# A minibinder against a DeoR-like sensor domain

The starting design is a 66-residue minibinder with two helices joined by a loop. Both helices lie against the target, a bacterial DeoR-like transcriptional repressor C-terminal sensor domain-containing protein.

Target sequence: MPEWYRISRSAAGLVRPGQVVILDGGTTAVQVARHLAPDLRATIVTHSPAIAVELVAHPLVEVVVLGGRLFKHSVVSVGAAVIEAAGQVRADTFFMGVTGIHPEAGLSTGDLEEAHVKRALSRRAAETFVLASSEKLHAASAYVIAPLSEVSGLIVEAKVPEELAAPFERAGLTVLRA

Starting design: SEEERRQTEALLAAVQNWLAGMMAEFNAELAKATSPDDRREFQEFMRAQEAVHQAVIDEAKRKLAQ

Structure prediction before any mutation:
């Protein structure tokens, strides 16, 4: 089973009817969209054209696309326009992708513009859950998104050793094992 | 209208291309599966995704047949 399969299924299961949910870009977040039940009525907000295209096929989800300059490497919108548009959204949940999540260094990603957008989106949601495969735990990359205090939880593979998950729980994160 | 027809044709082509790419990715992942239960579960997921996208394709084809 691909690592993203269980993580994305677990994330999709947290979406309740009537909610507004922000989906980050990236391969795991596209799979979250694919796991949304066909009878789910919710609103998905995304700055990723790839997620928007995926959700064309969903019969009942409303999609709000945050536009801006396309960062082609990750297929997401970046820049001031995206951040401004996000200011008009209040979401129940943001599912965030990261390159690294570290107990001391916090959340990080490989591109400065993406880091700014992810931070802005997390501030528009009541809760932020980080989607992370095991290789991203205790790792950090070049650009800081936010400290752990700005997110609510972490969704990881069930097989992740307790010793790797425990520091995040001690930092106050809810750790959900897919 | 002719413009609506062109838009429907563009949608159809886009969804068909997206579905083809998605199924190729899923087949590559399925080839890596080592558990019969995992293969079955993933195949069910693949079929569900194919059906969802095929419904959009079928609706577009129905509109173009008018």
């Amino acid at each position: 089973m691909p690592e993203w399969y269980r993580i994305s299924r677990s994330a999709a299961g947290l979406v309740r009817p009537g909610q507004v949910v922000i989906l980050d870009g990236g391969t795991t977040a596209v799979q979250v969209a694919r796991h949304l039940a066909p009878d789910l009525r919710a609103t998905i907000v995304t700055h990723s054209p790839a997620i928007a295209v995926e959700l064309v096929a969903h019969p009942l989800v409303e999609v709000v696309v945050l536009g801006g300059r396309l960062f082609k490497h990750s297929v997401v919108s970046v820049g001031a326009a995206v951040i401004e548009a996000a200011g008009q959204v209040r979401a129940d949940t943001f599912f965030m992708g990261v390159t690294g999540i570290h107990p001391e260094a916090g959340l990080s990603t490989g591109d400065l513009e993406e880091a700014h957008v992810k931070r802005a989106l997390s501030r528009r949601a009541a809760e932020t859950f980080v989607l992370a495969s095991s290789e991203k735990l205790h790792a950090a990359s070049a650009y800081v998104i936010a400290p752990l205090s700005e997110v609510s939880g972490l969704i990881v593979e069930a097989k992740v050793p307790e010793e790797l998950a425990a520091p995040f729980e001690r930092a106050g994160l809810t750790v959900l094992r897919a | 209208s002719e413009e609506e027809r062109r838009q429907t044709e563009a949608l159809l082509a886009a969804v068909q291309n997206w579905l083809a790419g998605m199924m190729a990715e899923f087949n590559a992942e399925l080839a890596k599966a080592t558990s019969p239960d995992d293969r079955r579960e993933f195949q069910e997921f693949m079929r569900a995704q194919e059906a969802v996208h095929q419904a959009v394709i079928d609706e577009a084809k129905r509109k173009l047949a008018q």

The binder's second helix runs from the target's N-terminal residues (M1 to R9), past R34 and H35, to E54 and A57. The first helix lies alongside, setting binder W18 against target A50, V53 and E54. Every structure and binding outcome here comes from computation, and nothing has been measured.

## Round 1: D38F

Q: Binder D38, in the second helix, rests on target M1 and forms a salt bridge with target R6. Does D38F tend to improve or spoil predicted binding?

A: It tends to spoil it badly. The variant has no reliable modelled position on the target, so its contacts are unknown. Phenylalanine cannot pair with arginine's positive charge, which probably contributes to the loss. The starting design stays.

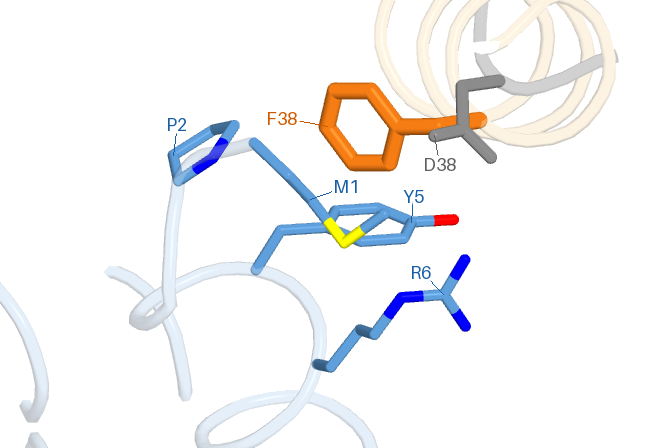
D38F near target M1, P2, Y5 and R6, with the old side chain gray, the new one orange and target residues blue. Here and below, any dashes link polar atoms that lie close in one sampled model; some don't hold up in repeat predictions, and the text doesn't count them.

## Round 2: V52R

Q: Binder V52, in the second helix, touches target A57. Up, down, or flat: predicted binding after V52R?

A: Up, by a lot. R52 keeps the contact with target A57, reaches H58 and hydrogen bonds to the backbone of L36. Its length and hydrogen-bonding tip likely let it engage groups beyond valine's reach. This becomes the best design so far.

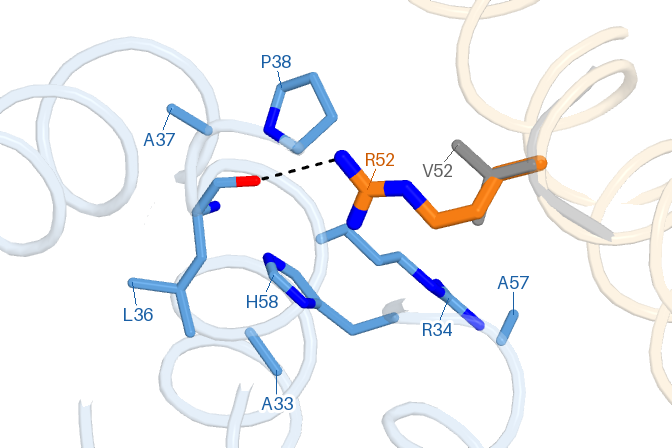
V52R with nearby target residues, including L36, A57 and H58.

## Round 3: E41F

Q: Binder E41, in the second helix, lies against target M1 and Y5, hydrogen bonds to Y5 and forms a salt bridge with R9. Would you expect E41F to destabilise the complex?

A: Yes, the complex is predicted to be greatly destabilised, and no dependable bound arrangement emerges. A phenyl ring can replace neither the hydrogen bond nor the charge pairing, which is the likely cause. E41 stays.

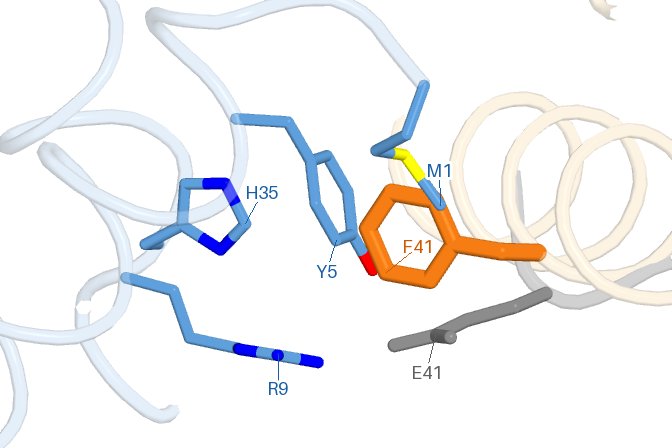
E41F laid onto the earlier design's pose, with target M1, Y5, R9 and H35.

## Round 4: F26L

Q: Binder F26, in the first helix, sits against target W4 and R34. Statement: F26L would impair recognition of the target. True?

A: Not true; predicted recognition stays about steady. L26 only grazes target W4, Q31 and R34, while binder E25 gains a hydrogen bond to target Q31. That bond may offset the looser packing, or the ring may contribute little. The mutation is not carried forward.

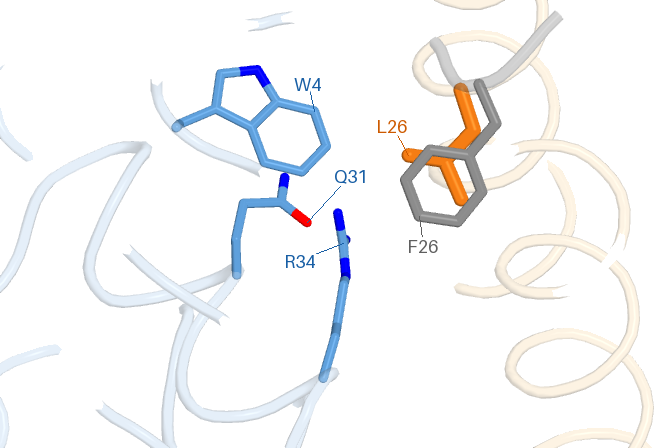
F26L beside target W4, Q31 and R34.

## Round 5: L11Y

Q: Binder L11, in the first helix, just brushes the target's V56. Is L11Y likely to improve or spoil binding?

A: It is predicted to spoil it. Y11 settles more fully against the target's V56, so the contacts do not explain the decline. Closer contact alone need not make a better design, and L11 stays.

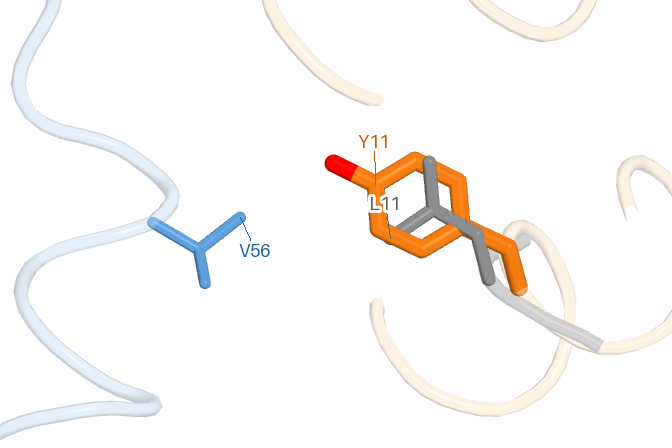
L11Y beside the target's V56.

## Round 6: F42H

Q: Binder F42, in the second helix, nestles among target M1, P2, W4 and Y5. Up, down, or flat: predicted binding after F42H?

A: Sharply down, and the binder can no longer be placed with confidence. Histidine keeps a ring but is smaller and more polar, probably a poor match for this largely nonpolar patch. F42 is retained.

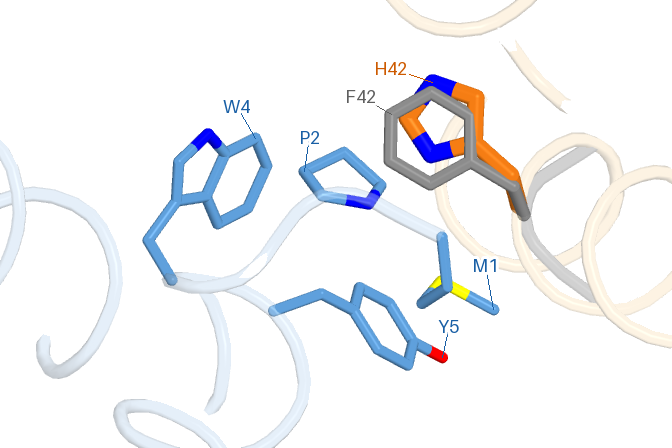
F42H laid onto the earlier design's pose, with target M1, P2, W4 and Y5.

## Round 7: Q49N

Q: Binder Q49, in the second helix, leans on target R34 and hydrogen bonds to its backbone. Would you expect Q49N to destabilise the complex?

A: No, the complex is predicted to be stabilised. N49 makes the same contacts, so they do not account for the gain. One possibility is that the shorter amide gives up less freedom of movement in forming the bond. Q49N joins V52R in the best design so far.

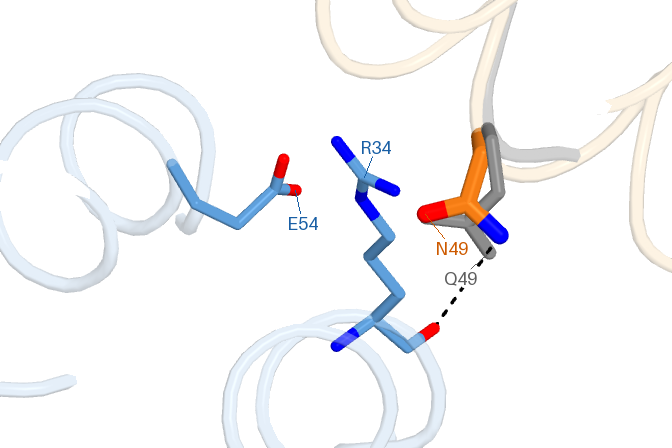
Q49N with target R34 and E54.

## Round 8: F45M

Q: Binder F45, in the second helix, contacts target W4, Y5, R34 and H35. Statement: F45M would impair recognition of the target. True?

A: True, predicted recognition is severely impaired, with no trustworthy bound structure. Methionine is nonpolar too, which suggests that this site between two target helices also needs the breadth and rigidity of a ring. F45 stays.

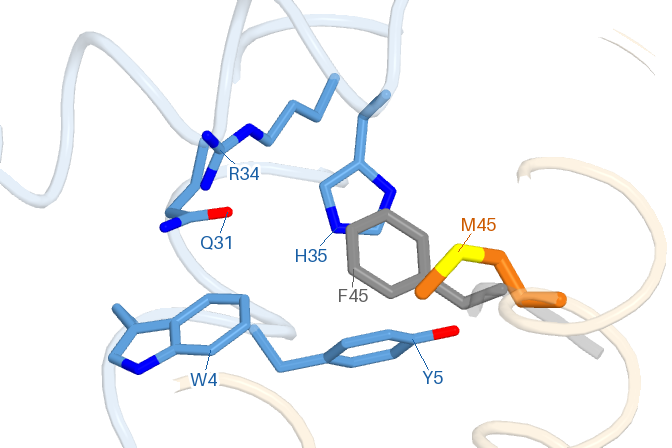
F45M laid onto the earlier design's pose, with target W4, Y5, Q31, R34 and H35.

## Round 9: E41N

Q: In the best design so far, binder E41 touches target M1, hydrogen bonds to Y5 and pairs with the target's R6 and R9. Does E41N tend to improve or spoil predicted binding?

A: It tends to spoil it. N41 keeps only a glancing contact with target Y5. The setback is milder than with phenylalanine, but both results suggest that this position needs glutamate's charge and reach. E41 is kept.

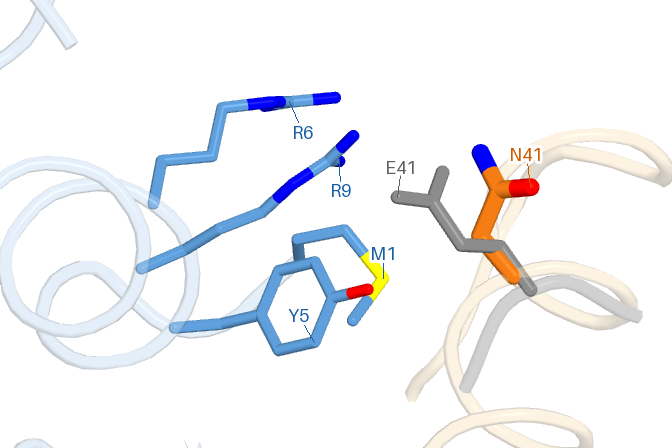
E41N near target M1, Y5, R6 and R9.

## Round 10: E29W

Q: Binder E29, late in the first helix, rests against target P2. Up, down, or flat: predicted binding after E29W?

A: Far down. W29 touches target M1 and P2, but the whole binder shifts. Binder L11 now meets target P49 and L70, and binder V15 meets P49. Meanwhile binder W18 loses its packing against target V53 and E54, along with its hydrogen bond to E54. The bulky ring may push the helix out of its seat, at a cost far from the mutation. E29 stays.

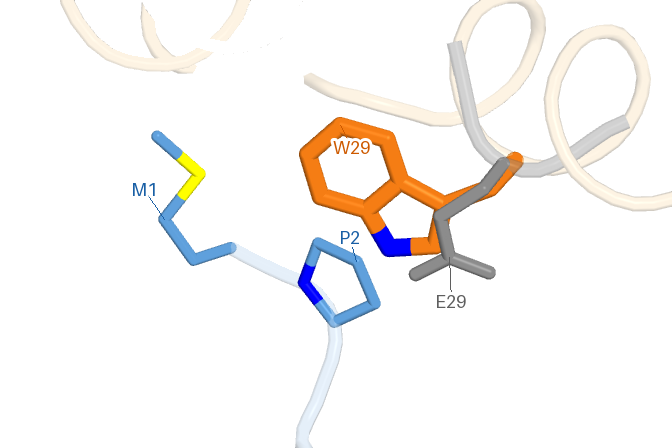
E29W with target M1 and P2, the old binder laid onto the new pose.

## Round 11: A33I

Q: Binder A33, in the connecting loop, makes no consistent contact with the target. Would you expect A33I to destabilise the complex?

A: No, the modelled complex is stabilised. I33 reaches target M1 and P2, although binder F42 gives up its own contact with P2. The larger nonpolar side chain probably covers surface that alanine leaves open. A33I joins V52R and Q49N in the best design so far.

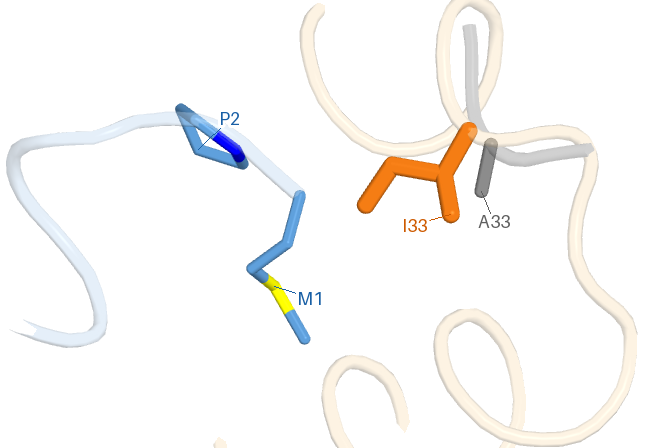
A33I beside target M1 and P2.

## Round 12: E29V

Q: Binder E29 still touches target P2. Statement: E29V would impair recognition of the target. True?

A: Not true; recognition is predicted to hold roughly steady. V29 contacts target P2 and W4, but binder I33 loses P2. The gain and loss may simply cancel, and the mutation is not kept.

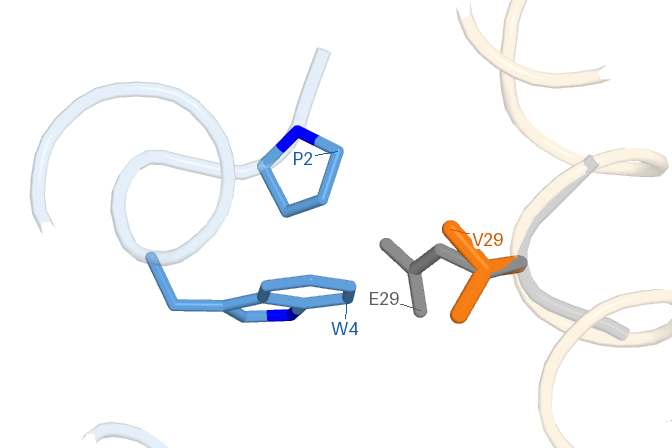
E29V near target P2 and W4.

## Round 13: R52D

Q: Binder R52 hydrogen bonds to the backbone of target L36 and lies along A57 and H58. Would R52D tend to improve or spoil binding?

A: It is predicted to spoil it severely. D52 trades those contacts for a salt bridge with target R34. Binder N49 loses its hydrogen bond to the R34 backbone, and binder W18 its packing against target V53 and E54. New contacts of binder F26, F42 and V56, with target W4, P2 and V56 respectively, do not compensate. The short acid likely pairs with R34 at the expense of the surrounding fit. R52 stays.

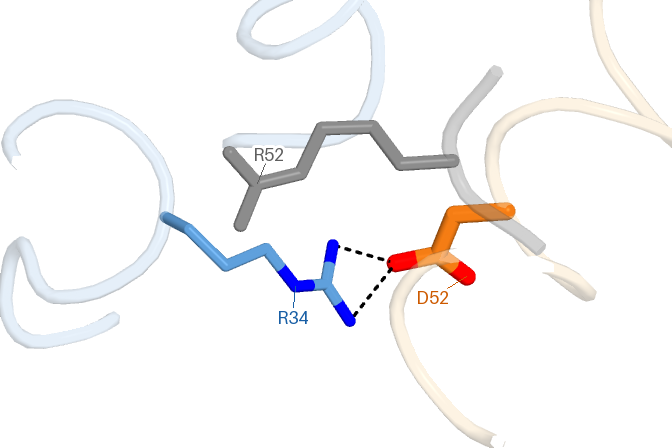
R52D with target R34, the old binder laid onto the new pose.

## Round 14: F45E

Q: Binder F45 spans target W4, Y5, R34 and H35. Up, down, or flat: predicted binding after F45E?

A: Steeply down, leaving the binder's placement uncertain. Despite the positive R34 nearby, glutamate probably pays heavily for bringing a charge against aromatic side chains. Like methionine, it also lacks a ring. F45 is kept.

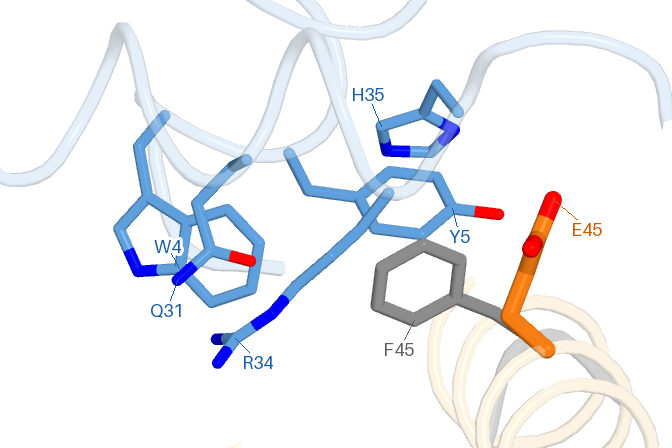
F45E laid onto the earlier design's pose, with target W4, Y5, Q31, R34 and H35.

## Round 15: E29D

Q: Binder E29 lies against target P2. Would you expect E29D to destabilise the complex?

A: No, predicted stability stays about the same. D29 still touches target P2, and binder F42 regains its contact there. Together with the valine and tryptophan results, this suggests that avoiding bulk matters more here than charge does. E29 remains.

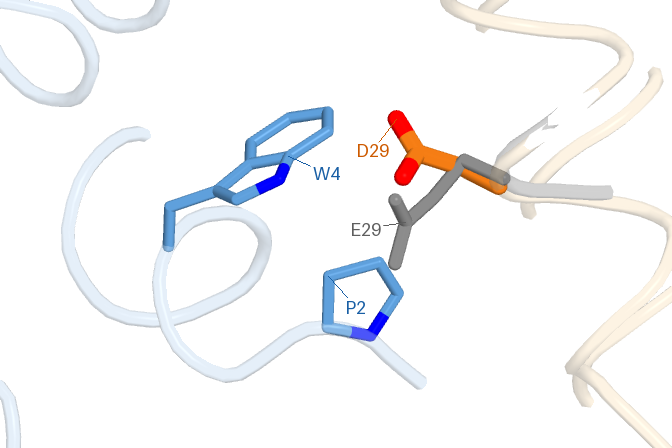
E29D beside target P2 and W4.

## Round 16: F42D

Q: In the best design so far, binder F42 presses against target M1, W4 and Y5. Statement: F42D would impair recognition of the target. True?

A: True, recognition is predicted to suffer greatly, and no convincing bound position is found. Aspartate is small and charged. As with histidine, the likely problem is a polar group where the target favors a broad nonpolar one. F42 stays.

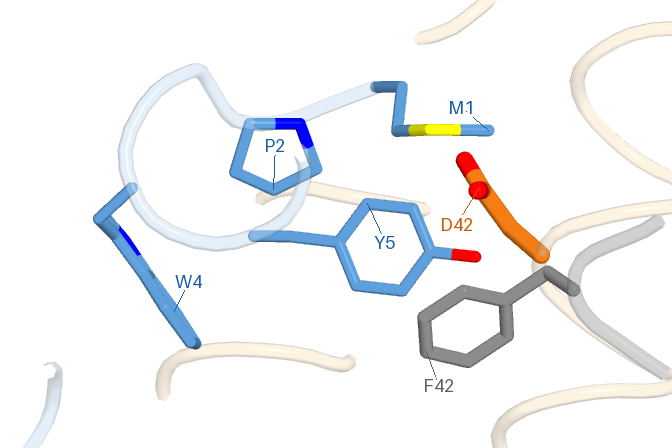
F42D near target M1, P2, W4 and Y5.

## The best design and what this target wants

The best design overall carries A33I, Q49N and V52R. Its predicted binding is far better than the starting design's, and its interface is modelled with confidence.

Final design: SEEERRQTEALLAAVQNWLAGMMAEFNAELAKITSPDDRREFQEFMRANEARHQAVIDEAKRKLAQ

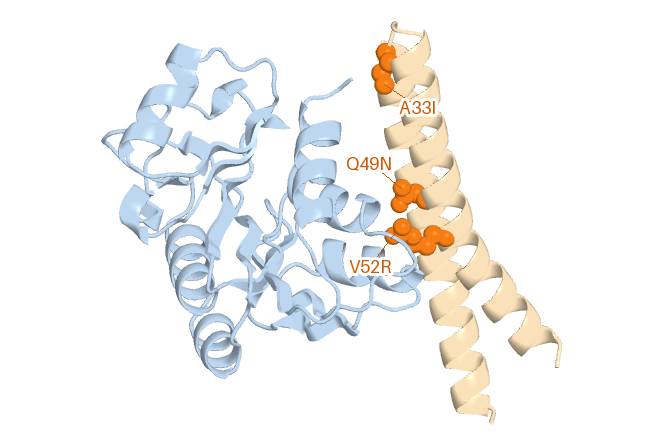
The whole final complex, with the target pale blue, the binder pale orange and the side chains that differ from the start as orange spheres.

The predictions favor an aromatic centre, with binder F42 and F45 against target W4 and Y5. Beside it, they favor the acidic binder residues D38 and E41, facing target R6 and R9. Farther along the second helix, a short amide at 49 and an arginine at 52 do best among the residues tried, both hydrogen bonding to the target's backbone. In the loop, nonpolar isoleucine at 33 is favored over alanine for covering target M1 and P2.

Binder W18 and H53 hydrogen bond to target E54. Neither is mutated here, so their importance is untested, though W18 loses contacts in variants that fare far worse. Binder position 26 tolerates leucine, and 29 tolerates valine or aspartate.

The predictions argue against polar residues at 42, losing the ring at 45, removing the acids at 38 and 41, and placing aspartate at 52. They also disfavor bulky aromatics at 11 and 29, even where these add contact with the target.